The target was a HIRAN domain-containing protein from Alkalibacterium.

Target sequence: MGIFDFFKGKDKERPQNQTEETSNSEQASIQYETKLTAHELKAGQDTIDQVVQTMVEEDPFKQYYKGKSLEDMTPLTSRLYKYEAITTVNVDFDSQEKNRILVVVEGTPLGYVPEEKANAIQEHQKKYLLTAFVYVTGGPYIEYNKEQEKAVEDSSPLGLDIFVQFT

Starting minibinder: NSSRSREEEDRELILLFILHRILKPLARELKEIEKKVAGNEELLKIVKIMEEILKGQMFEIREKIRELFEARERRNQ

Predicted complex (target, then binder):
Amino acid sequence: MGIFDFFKGKDKERPQNQTEETSNSEQASIQYETKLTAHELKAGQDTIDQVVQTMVEEDPFKQYYKGKSLEDMTPLTSRLYKYEAITTVNVDFDSQEKNRILVVVEGTPLGYVPEEKANAIQEHQKKYLLTAFVYVTGGPYIEYNKEQEKAVEDSSPLGLDIFVQFT
Amino acid sequence: NSSRSREEEDRELILLFILHRILKPLARELKEIEKKVAGNEELLKIVKIMEEILKGQMFEIREKIRELFEARERRNQ
């Protein structure tokens, strides 16, 4: 309890108005959240690659490698993926029937939500606002190779992580 | 220095999603302004500075969203 003895605490006895409780509870809560991956959706690699290309094309700044370069790599630096700072919120969850939700990112269908998550998503879609956030995994990367004592470039298959929240 | 409550994390995550959704159109508008002022070296410099600031903010928002969501995922199972 803060004690500023300015003397007597009138706890802020605001006007007796019921609106206070409504404002606080409605704006502060995530009712459900989950993560999906393009792999879980059974998206083909060509489809994932196309979605990533679209995400890169639509990104206004294209901040590759988190803004770093090969000269920034040291033996202490973790691997950096080219596209890991590329994101989108352009995601649709198309409920086609019970427990069958098609996920569409940047206008391209990726596939269907696994059954164990689909029911929860459909239940929450009825009552709450769905928002999602997608970022790129894998792809071209740079890392420091200790044997060669220098930064090297390589790549892994592209992927997508989709963070979902209901408010 | 105190631990953050789940409610504080929820508010931050909600705000970050909203900010990301707002800032992308703003960044596109800055690129259009850049085209309009390309012939004025002083204005172009100012617009490029504004773009760099916004780029940094979008990066921080994107990284914080990922960080928060991954941390919550680890705590849940």
């Amino acid at each position: 309890m803060g004690i500023f003895d300015f003397f007597k605490g009138k706890d802020k006895e605001r006007p007796q108005n019921q609106t206070e409780e409504t404002s606080n509870s409605e704006q502060a809560s995530i009712q459900y959240e989950t993560k999906l991956t393009a792999h879980e959706l059974k998206a083909g690699q060509d489809t994932i690659d196309q979605v990533v290309q679209t995400m890169v094309e639509e990104d206004p700044f294209k901040q590759y490698y988190k803004g770093k370069s090969l000269e920034d790599m040291t033996p202490l630096t973790s691997r950096l993926y080219k596209y890991e700072a590329i994101t989108t919120v352009n995601v649709d969850f198309d409920s086609q029937e019970k427990n069958r939700i098609l996920v569409v990112v940047e206008g391209t269908p990726l596939g269907y939500v696994p059954e164990e998550k689909a029911n929860a998503i459909q239940e929450h879609q009825k009552k709450y606002l769905l928002t999602a956030f997608v970022y790129v995994t894998g792809g071209p990367y740079i890392e420091y190779n200790k044997e060669q004592e220098k930064a090297v470039e390589d790549s892994s298959p592209l992927g997508l992580d989709i963070f979902v929240q209901f408010t | 220095n105190s631990s953050r409550s789940r409610e504080e994390e929820d508010r931050e995550l909600i705000l970050l999603f909203i900010l990301h959704r707002i800032l992308k159109p703003l960044a596109r508008e800055l690129k259009e302004i850049e085209k309009k002022v390309a012939g004025n070296e002083e204005l172009l410099k100012i617009v490029k500075i504004m773009e760099e600031i916004l780029k940094g903010q979008m990066f921080e928002i994107r990284e914080k969203i990922r960080e928060l969501f991954e941390a919550r995922e680890r705590r849940n199972q």

All structures and outcomes described here were predicted by a model, and none was measured.

The first variant put Phe59His into helix 2 of the binder, where the phenylalanine had rested against target Gln63, Lys66 and Ala85. It was predicted to be tolerated, and the starting design remained the current lead. Histidine hydrogen-bonded to the target's Gln63 and Phe61 backbone, perhaps compensating for lost packing.

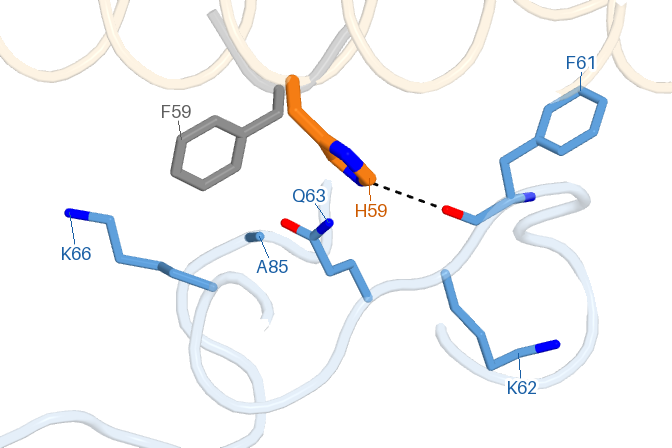
Phe59His near target Phe61, Gln63, Lys66 and Ala85, with the old side chain gray, the new one orange and target residues blue. The close-ups each come from a single predicted structure, whose polar contacts are dashed; the text follows the consensus of the predictions, so the two can differ.

Leu54Trp + Lys55Tyr changed two helix 2 residues that touched target Phe61, the lysine also reaching Gln63. The modelled interface deteriorated. Tyrosine kept the lysine's partners and added target Ala85, but tryptophan found no steady contact and binder Met58 left Phe61. The two rings may have been too bulky for this patch.

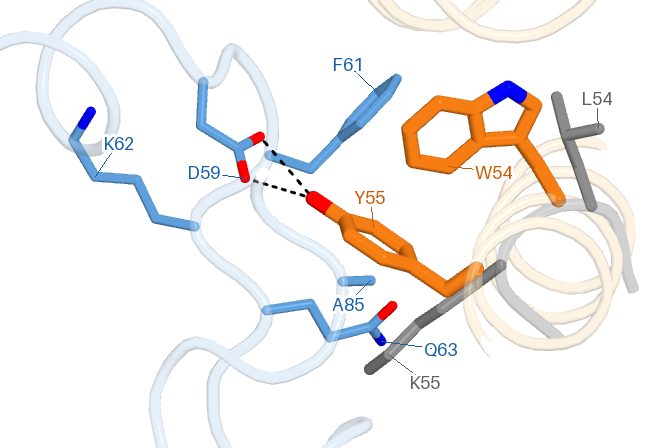
Leu54Trp + Lys55Tyr near target Phe61, Gln63 and Ala85, with the old binder overlaid on the new pose.

In Lys31Tyr + Phe69Tyr, the helix 1 lysine had lain against target Pro60, and the helix 2 phenylalanine against target Glu33 and Phe163. The predicted effect was negative. Binder Tyr69 kept Phe163 and hydrogen-bonded to target Gln165, while Tyr31 made no lasting contact. The new bond possibly failed to repay the lost packing.

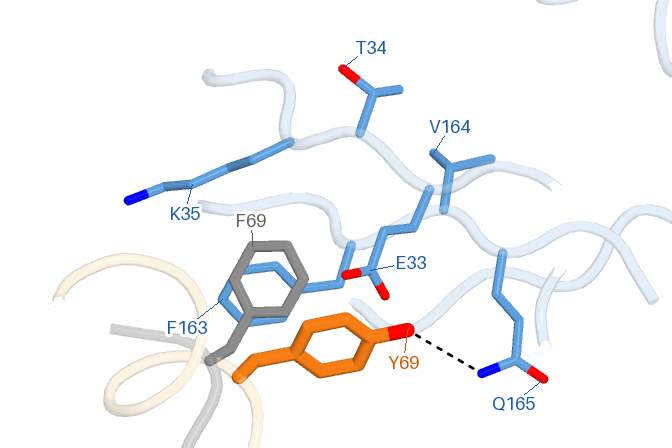
Phe69Tyr beside target Glu33, Phe163 and Gln165.

Arg66Lys altered a helix 2 arginine that formed a salt bridge and a backbone hydrogen bond with target Glu84, touched Tyr135 and Phe163, and sat near the target's own Lys66. The predicted effect was neutral, so the current lead stood. The new lysine retained only the aromatic contacts. Losing Glu84 may have been balanced by less repulsion between positive charges.

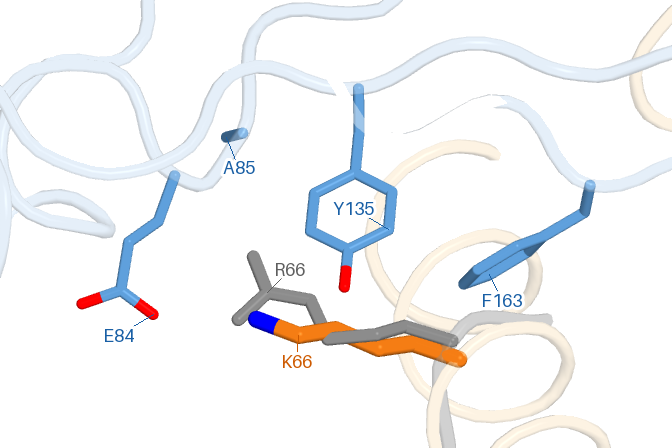
Arg66Lys with target Glu84, Tyr135 and Phe163.

Ala27Gly removed a helix 1 methyl group that sat against target Pro60 and Phe61. The modelled interface improved greatly, and this variant became the current lead. Glycine only grazed those residues, but binder Arg28 now reached Pro60, giving up its salt bridge to target Glu58, and binder Arg62 gained a hydrogen bond to the target's Thr87 backbone. Although glycine usually destabilizes a helix, here it may have let the binder settle better against the target loop.

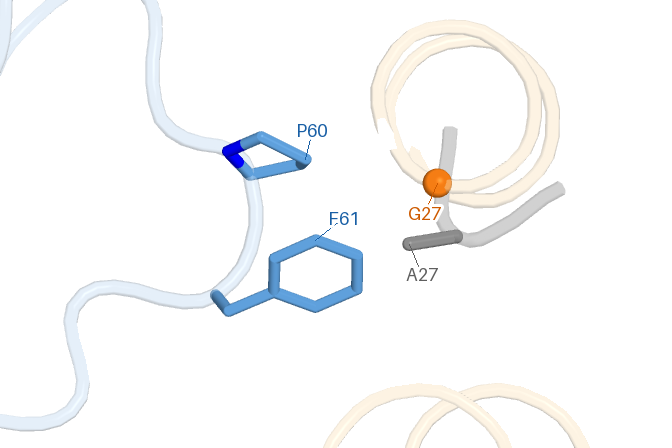
Ala27Gly opposite target Pro60 and Phe61.

On this new background, Phe17Ser replaced a helix 1 ring that contacted target Val89, Thr131 and Phe133. The substitution was predicted to be damaging. Serine touched Phe133 and hydrogen-bonded to target Gln165, while binder His20 lost its hydrogen bond to target Thr87. A small polar group probably covered this largely nonpolar surface poorly.

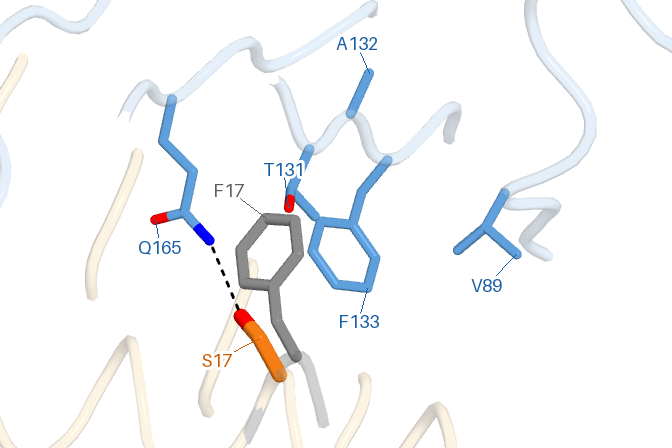
Phe17Ser among target Val89, Thr131, Phe133 and Gln165.

Glu63Phe + Glu70Asp changed two helix 2 glutamates, the first salt-bridged to target Lys66 and the second just brushing target Tyr135. The pair had a negative predicted effect. Phenylalanine lay against target Lys66 and Ala85, and aspartate made only faint contacts. Loss of the charge pair is a plausible cause, though neither substitution was tried alone.

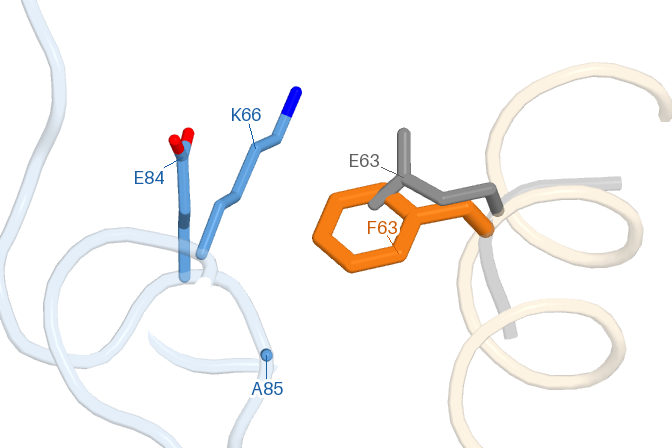
Glu63Phe near target Lys66, Glu84 and Ala85.

Arg11Ala + Arg72Val removed a helix 1 arginine that skimmed target Ala28 and a helix 2 arginine that paired with target Glu33. The modelled interface deteriorated sharply. Alanine still skimmed Ala28, and valine touched Glu33 without offering a countercharge. The missing salt bridge, or valine's poor fit to a helix, may have contributed.

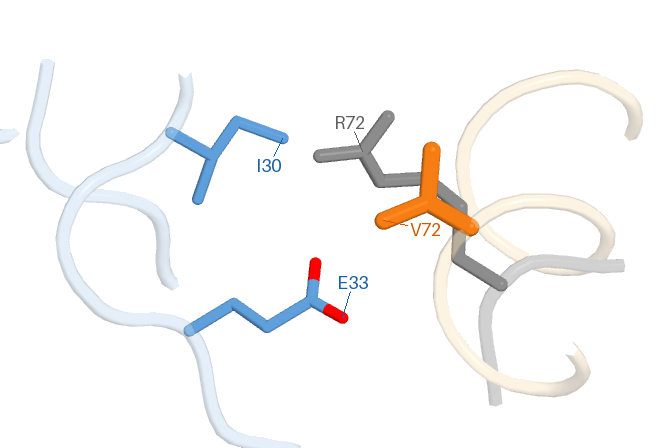
Arg72Val with target Ile30 and Glu33.

Next came Arg28Glu + Ile53Ala. The arginine had touched target Pro60 and hydrogen-bonded to the Glu58 backbone, whereas the isoleucine had no steady target partner. The predicted effect was strongly negative. Glutamate kept Pro60 but lost the hydrogen bond, and alanine stayed off the target. Repulsion from acidic Glu58 could explain this, as could poorer packing within the binder after trimming the isoleucine.

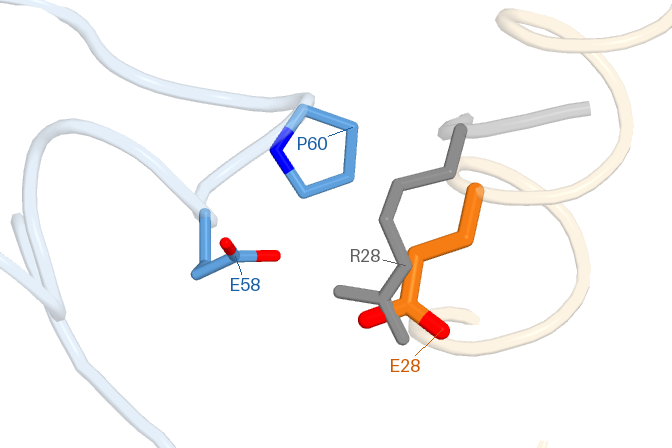
Arg28Glu beside target Glu58 and Pro60.

Glu12Asn changed a helix 1 residue with no regular target contact. The modelled interface was essentially unchanged, and the substitution was not kept. Asparagine only brushed target Phe7, suggesting that this position contributed little.

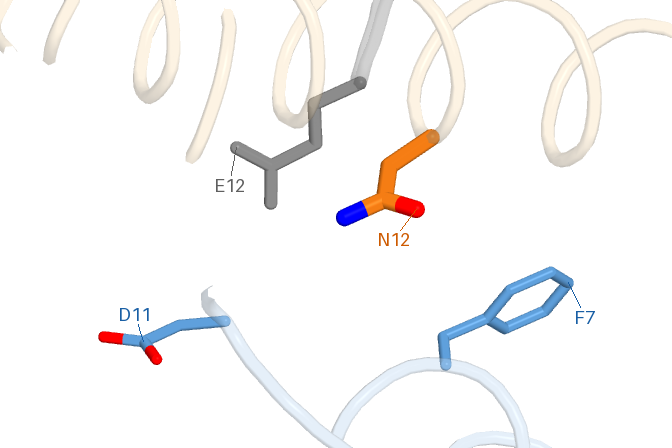
Glu12Asn near target Phe7 and Asp11.

In Ile14Tyr + Glu63Asp, the helix 1 isoleucine had contacted target Ala28, Ser29 and Thr167, and the glutamate had paired with target Lys66. This variant was predicted to be severely damaging. Aspartate preserved the salt bridge, but tyrosine lost the isoleucine's partners and scarcely reached target Leu129, while binder Leu13 left target Ile30. The large ring may have unsettled this end of the helix, although the shorter acid could also have mattered.

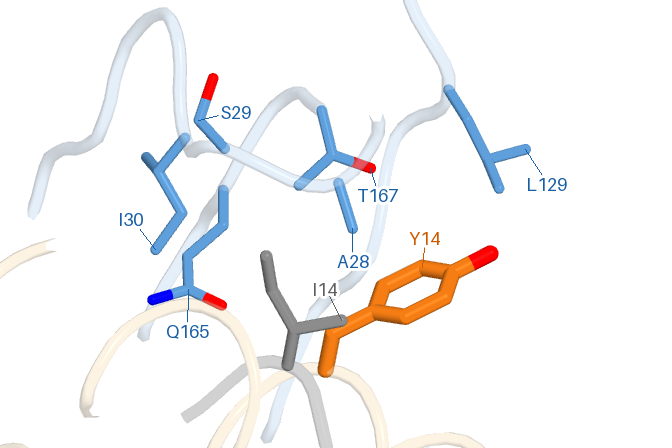
Ile14Tyr with target Ala28, Ser29, Ile30, Leu129 and Thr167.

Arg66Met returned to the arginine near target Lys66, which in the current lead touched target Tyr135 and hydrogen-bonded to the Glu84 backbone. It was predicted to be tolerated but was not carried forward. Methionine nestled against target Phe133, Tyr135 and Phe163. Together with the earlier lysine, this suggested that a long, flexible chain sufficed here, charged or not.

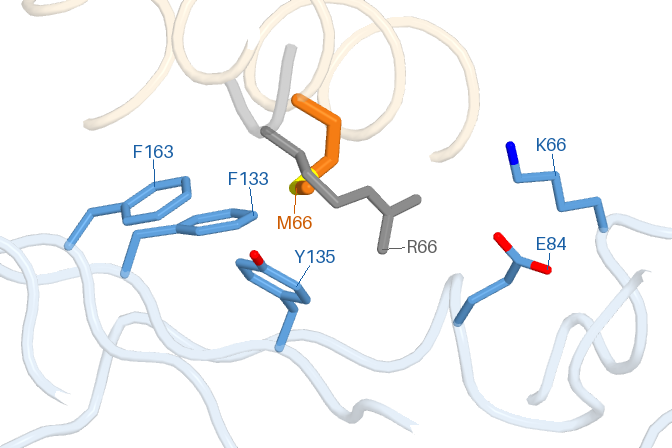
Arg66Met among target Glu84, Phe133, Tyr135 and Phe163.

Leu15Tyr + Arg28Tyr replaced a helix 1 leucine that lacked steady target contact and the arginine lying by target Glu58 and Pro60. The modelled interface deteriorated markedly. Binder Tyr15 stayed off the target, while Tyr28 kept both the Glu58 backbone hydrogen bond and the Pro60 contact. Binder Lys24 lost its bond to the target's Thr87 backbone, but the contacts did not readily explain so large a decline.

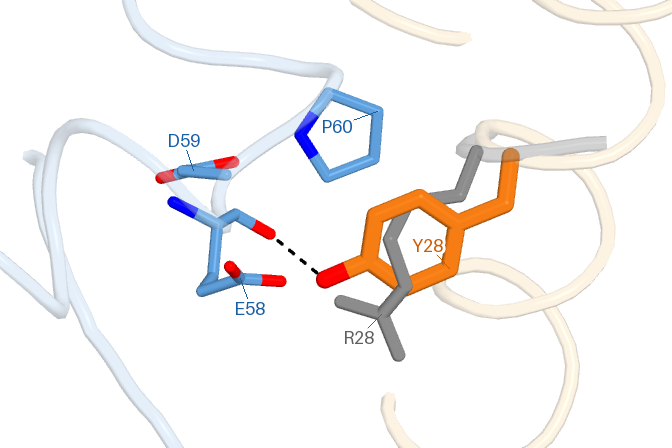
Arg28Tyr alongside target Glu58, Asp59 and Pro60.

Ile14Asn + Phe17Val altered neighbours on one face of helix 1, which had touched target Ala28, Ser29 and Thr167, and target Val89, Thr131 and Phe133, respectively. The predicted effect was neutral, leaving the current lead in place. Asparagine had no steady partner, and valine kept only Thr131. The isoleucine's contacts thus seemed dispensable in this pairing, and a small hydrophobic residue may have served at position 17 where serine had not.

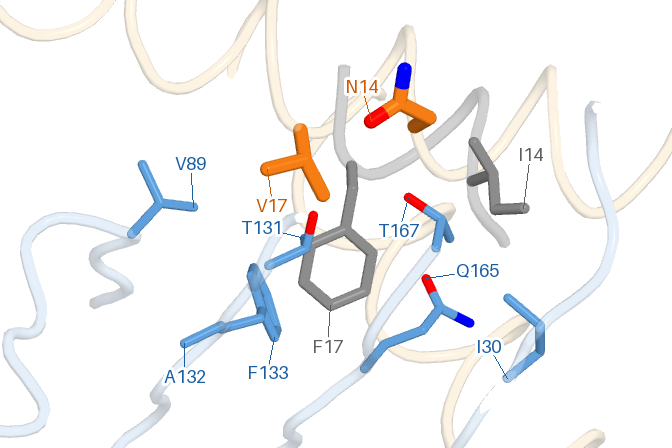
Ile14Asn + Phe17Val near target Val89, Thr131, Phe133 and Thr167.

Glu73Tyr replaced a helix 2 glutamate that lay against target Lys35 and formed a salt bridge with it. The modelled interface held level, and the current lead was retained. Tyrosine still touched Lys35, so contact between the ring and the lysine's chain may have substituted for the charge pair.

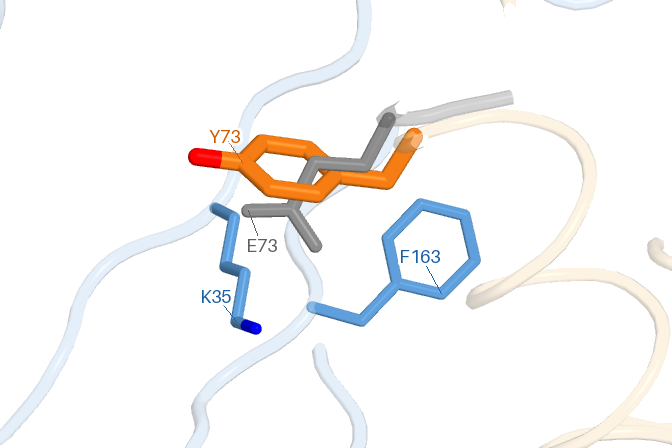
Glu73Tyr with target Lys35 and Phe163.

Phe17Ile + Phe69Leu exchanged two rings for aliphatic side chains. The first had touched target Val89, Thr131 and Phe133, and the second target Phe163. The pair was predicted to be advantageous and joined Ala27Gly in the current lead. Isoleucine kept Val89 and Thr131, while leucine contacted both Phe133 and Phe163. These smaller hydrophobic groups may have fitted the target's strands better, though neither can be credited alone.

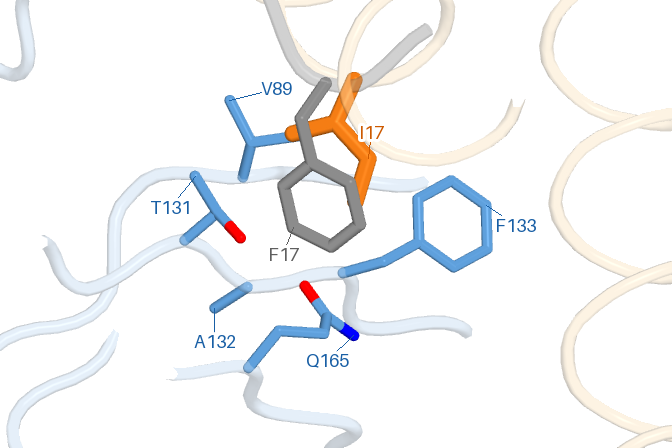
Phe17Ile among target Val89, Thr131 and Phe133.

In Arg28Lys + Leu54Val, the arginine had engaged the target's Glu58 backbone and Pro60, and the leucine target Phe61. The variant was predicted to be tolerated, without displacing the current lead. Lysine kept Pro60 and formed a salt bridge with Glu58, and valine still reached Phe61. Both substitutions probably preserved enough of the original chemistry.

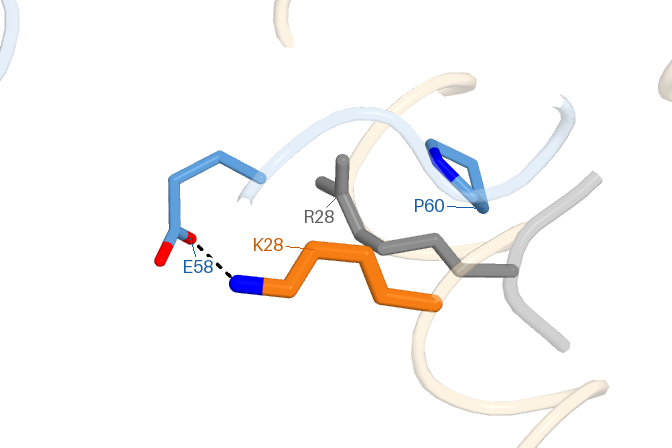
Arg28Lys next to target Glu58 and Pro60.

The best design overall carried Phe17Ile + Ala27Gly + Phe69Leu, whose combined predicted effect relative to the start was strongly positive.

Final sequence: NSSRSREEEDRELILLIILHRILKPLGRELKEIEKKVAGNEELLKIVKIMEEILKGQMFEIREKIRELLEARERRNQ

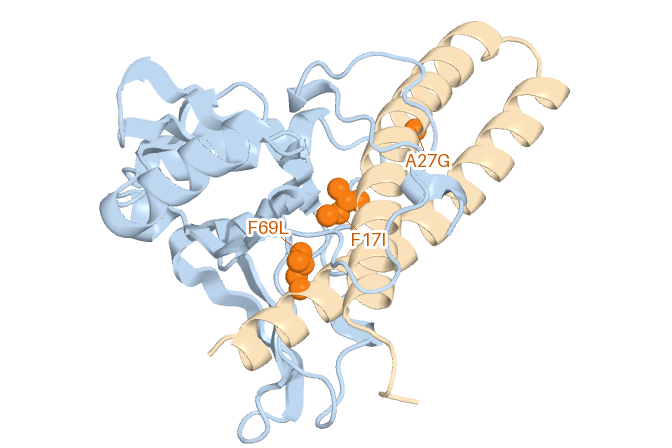
The final complex, with the target pale blue, the binder pale orange and side chains that differ from the start as orange spheres.

Against this target, the predictions favored glycine at binder position 27, facing the target's Pro60 and Phe61 loop, and medium-sized aliphatic residues at binder positions 17 and 69, over target Val89, Thr131, Phe133 and Phe163. They were compatible with a positive residue at binder position 28, leucine or valine at 54, and a long, flexible chain at 66, while positions 12, 59 and 73 each accepted the alternative tried. Binder His20, Lys24 and Arg62 supplied hydrogen bonds around target Thr87, the latter two also forming salt bridges with target Glu106 and Asp59, but these three were never varied.

The predictions disfavored serine at binder position 17. Less certainly, because the evidence came from paired substitutions, they disfavored aromatic rings at 14, 28, 31, 54 and 55, an acid at 28, and removal of the salt bridges from binder Glu63 to target Lys66 and from binder Arg72 to target Glu33.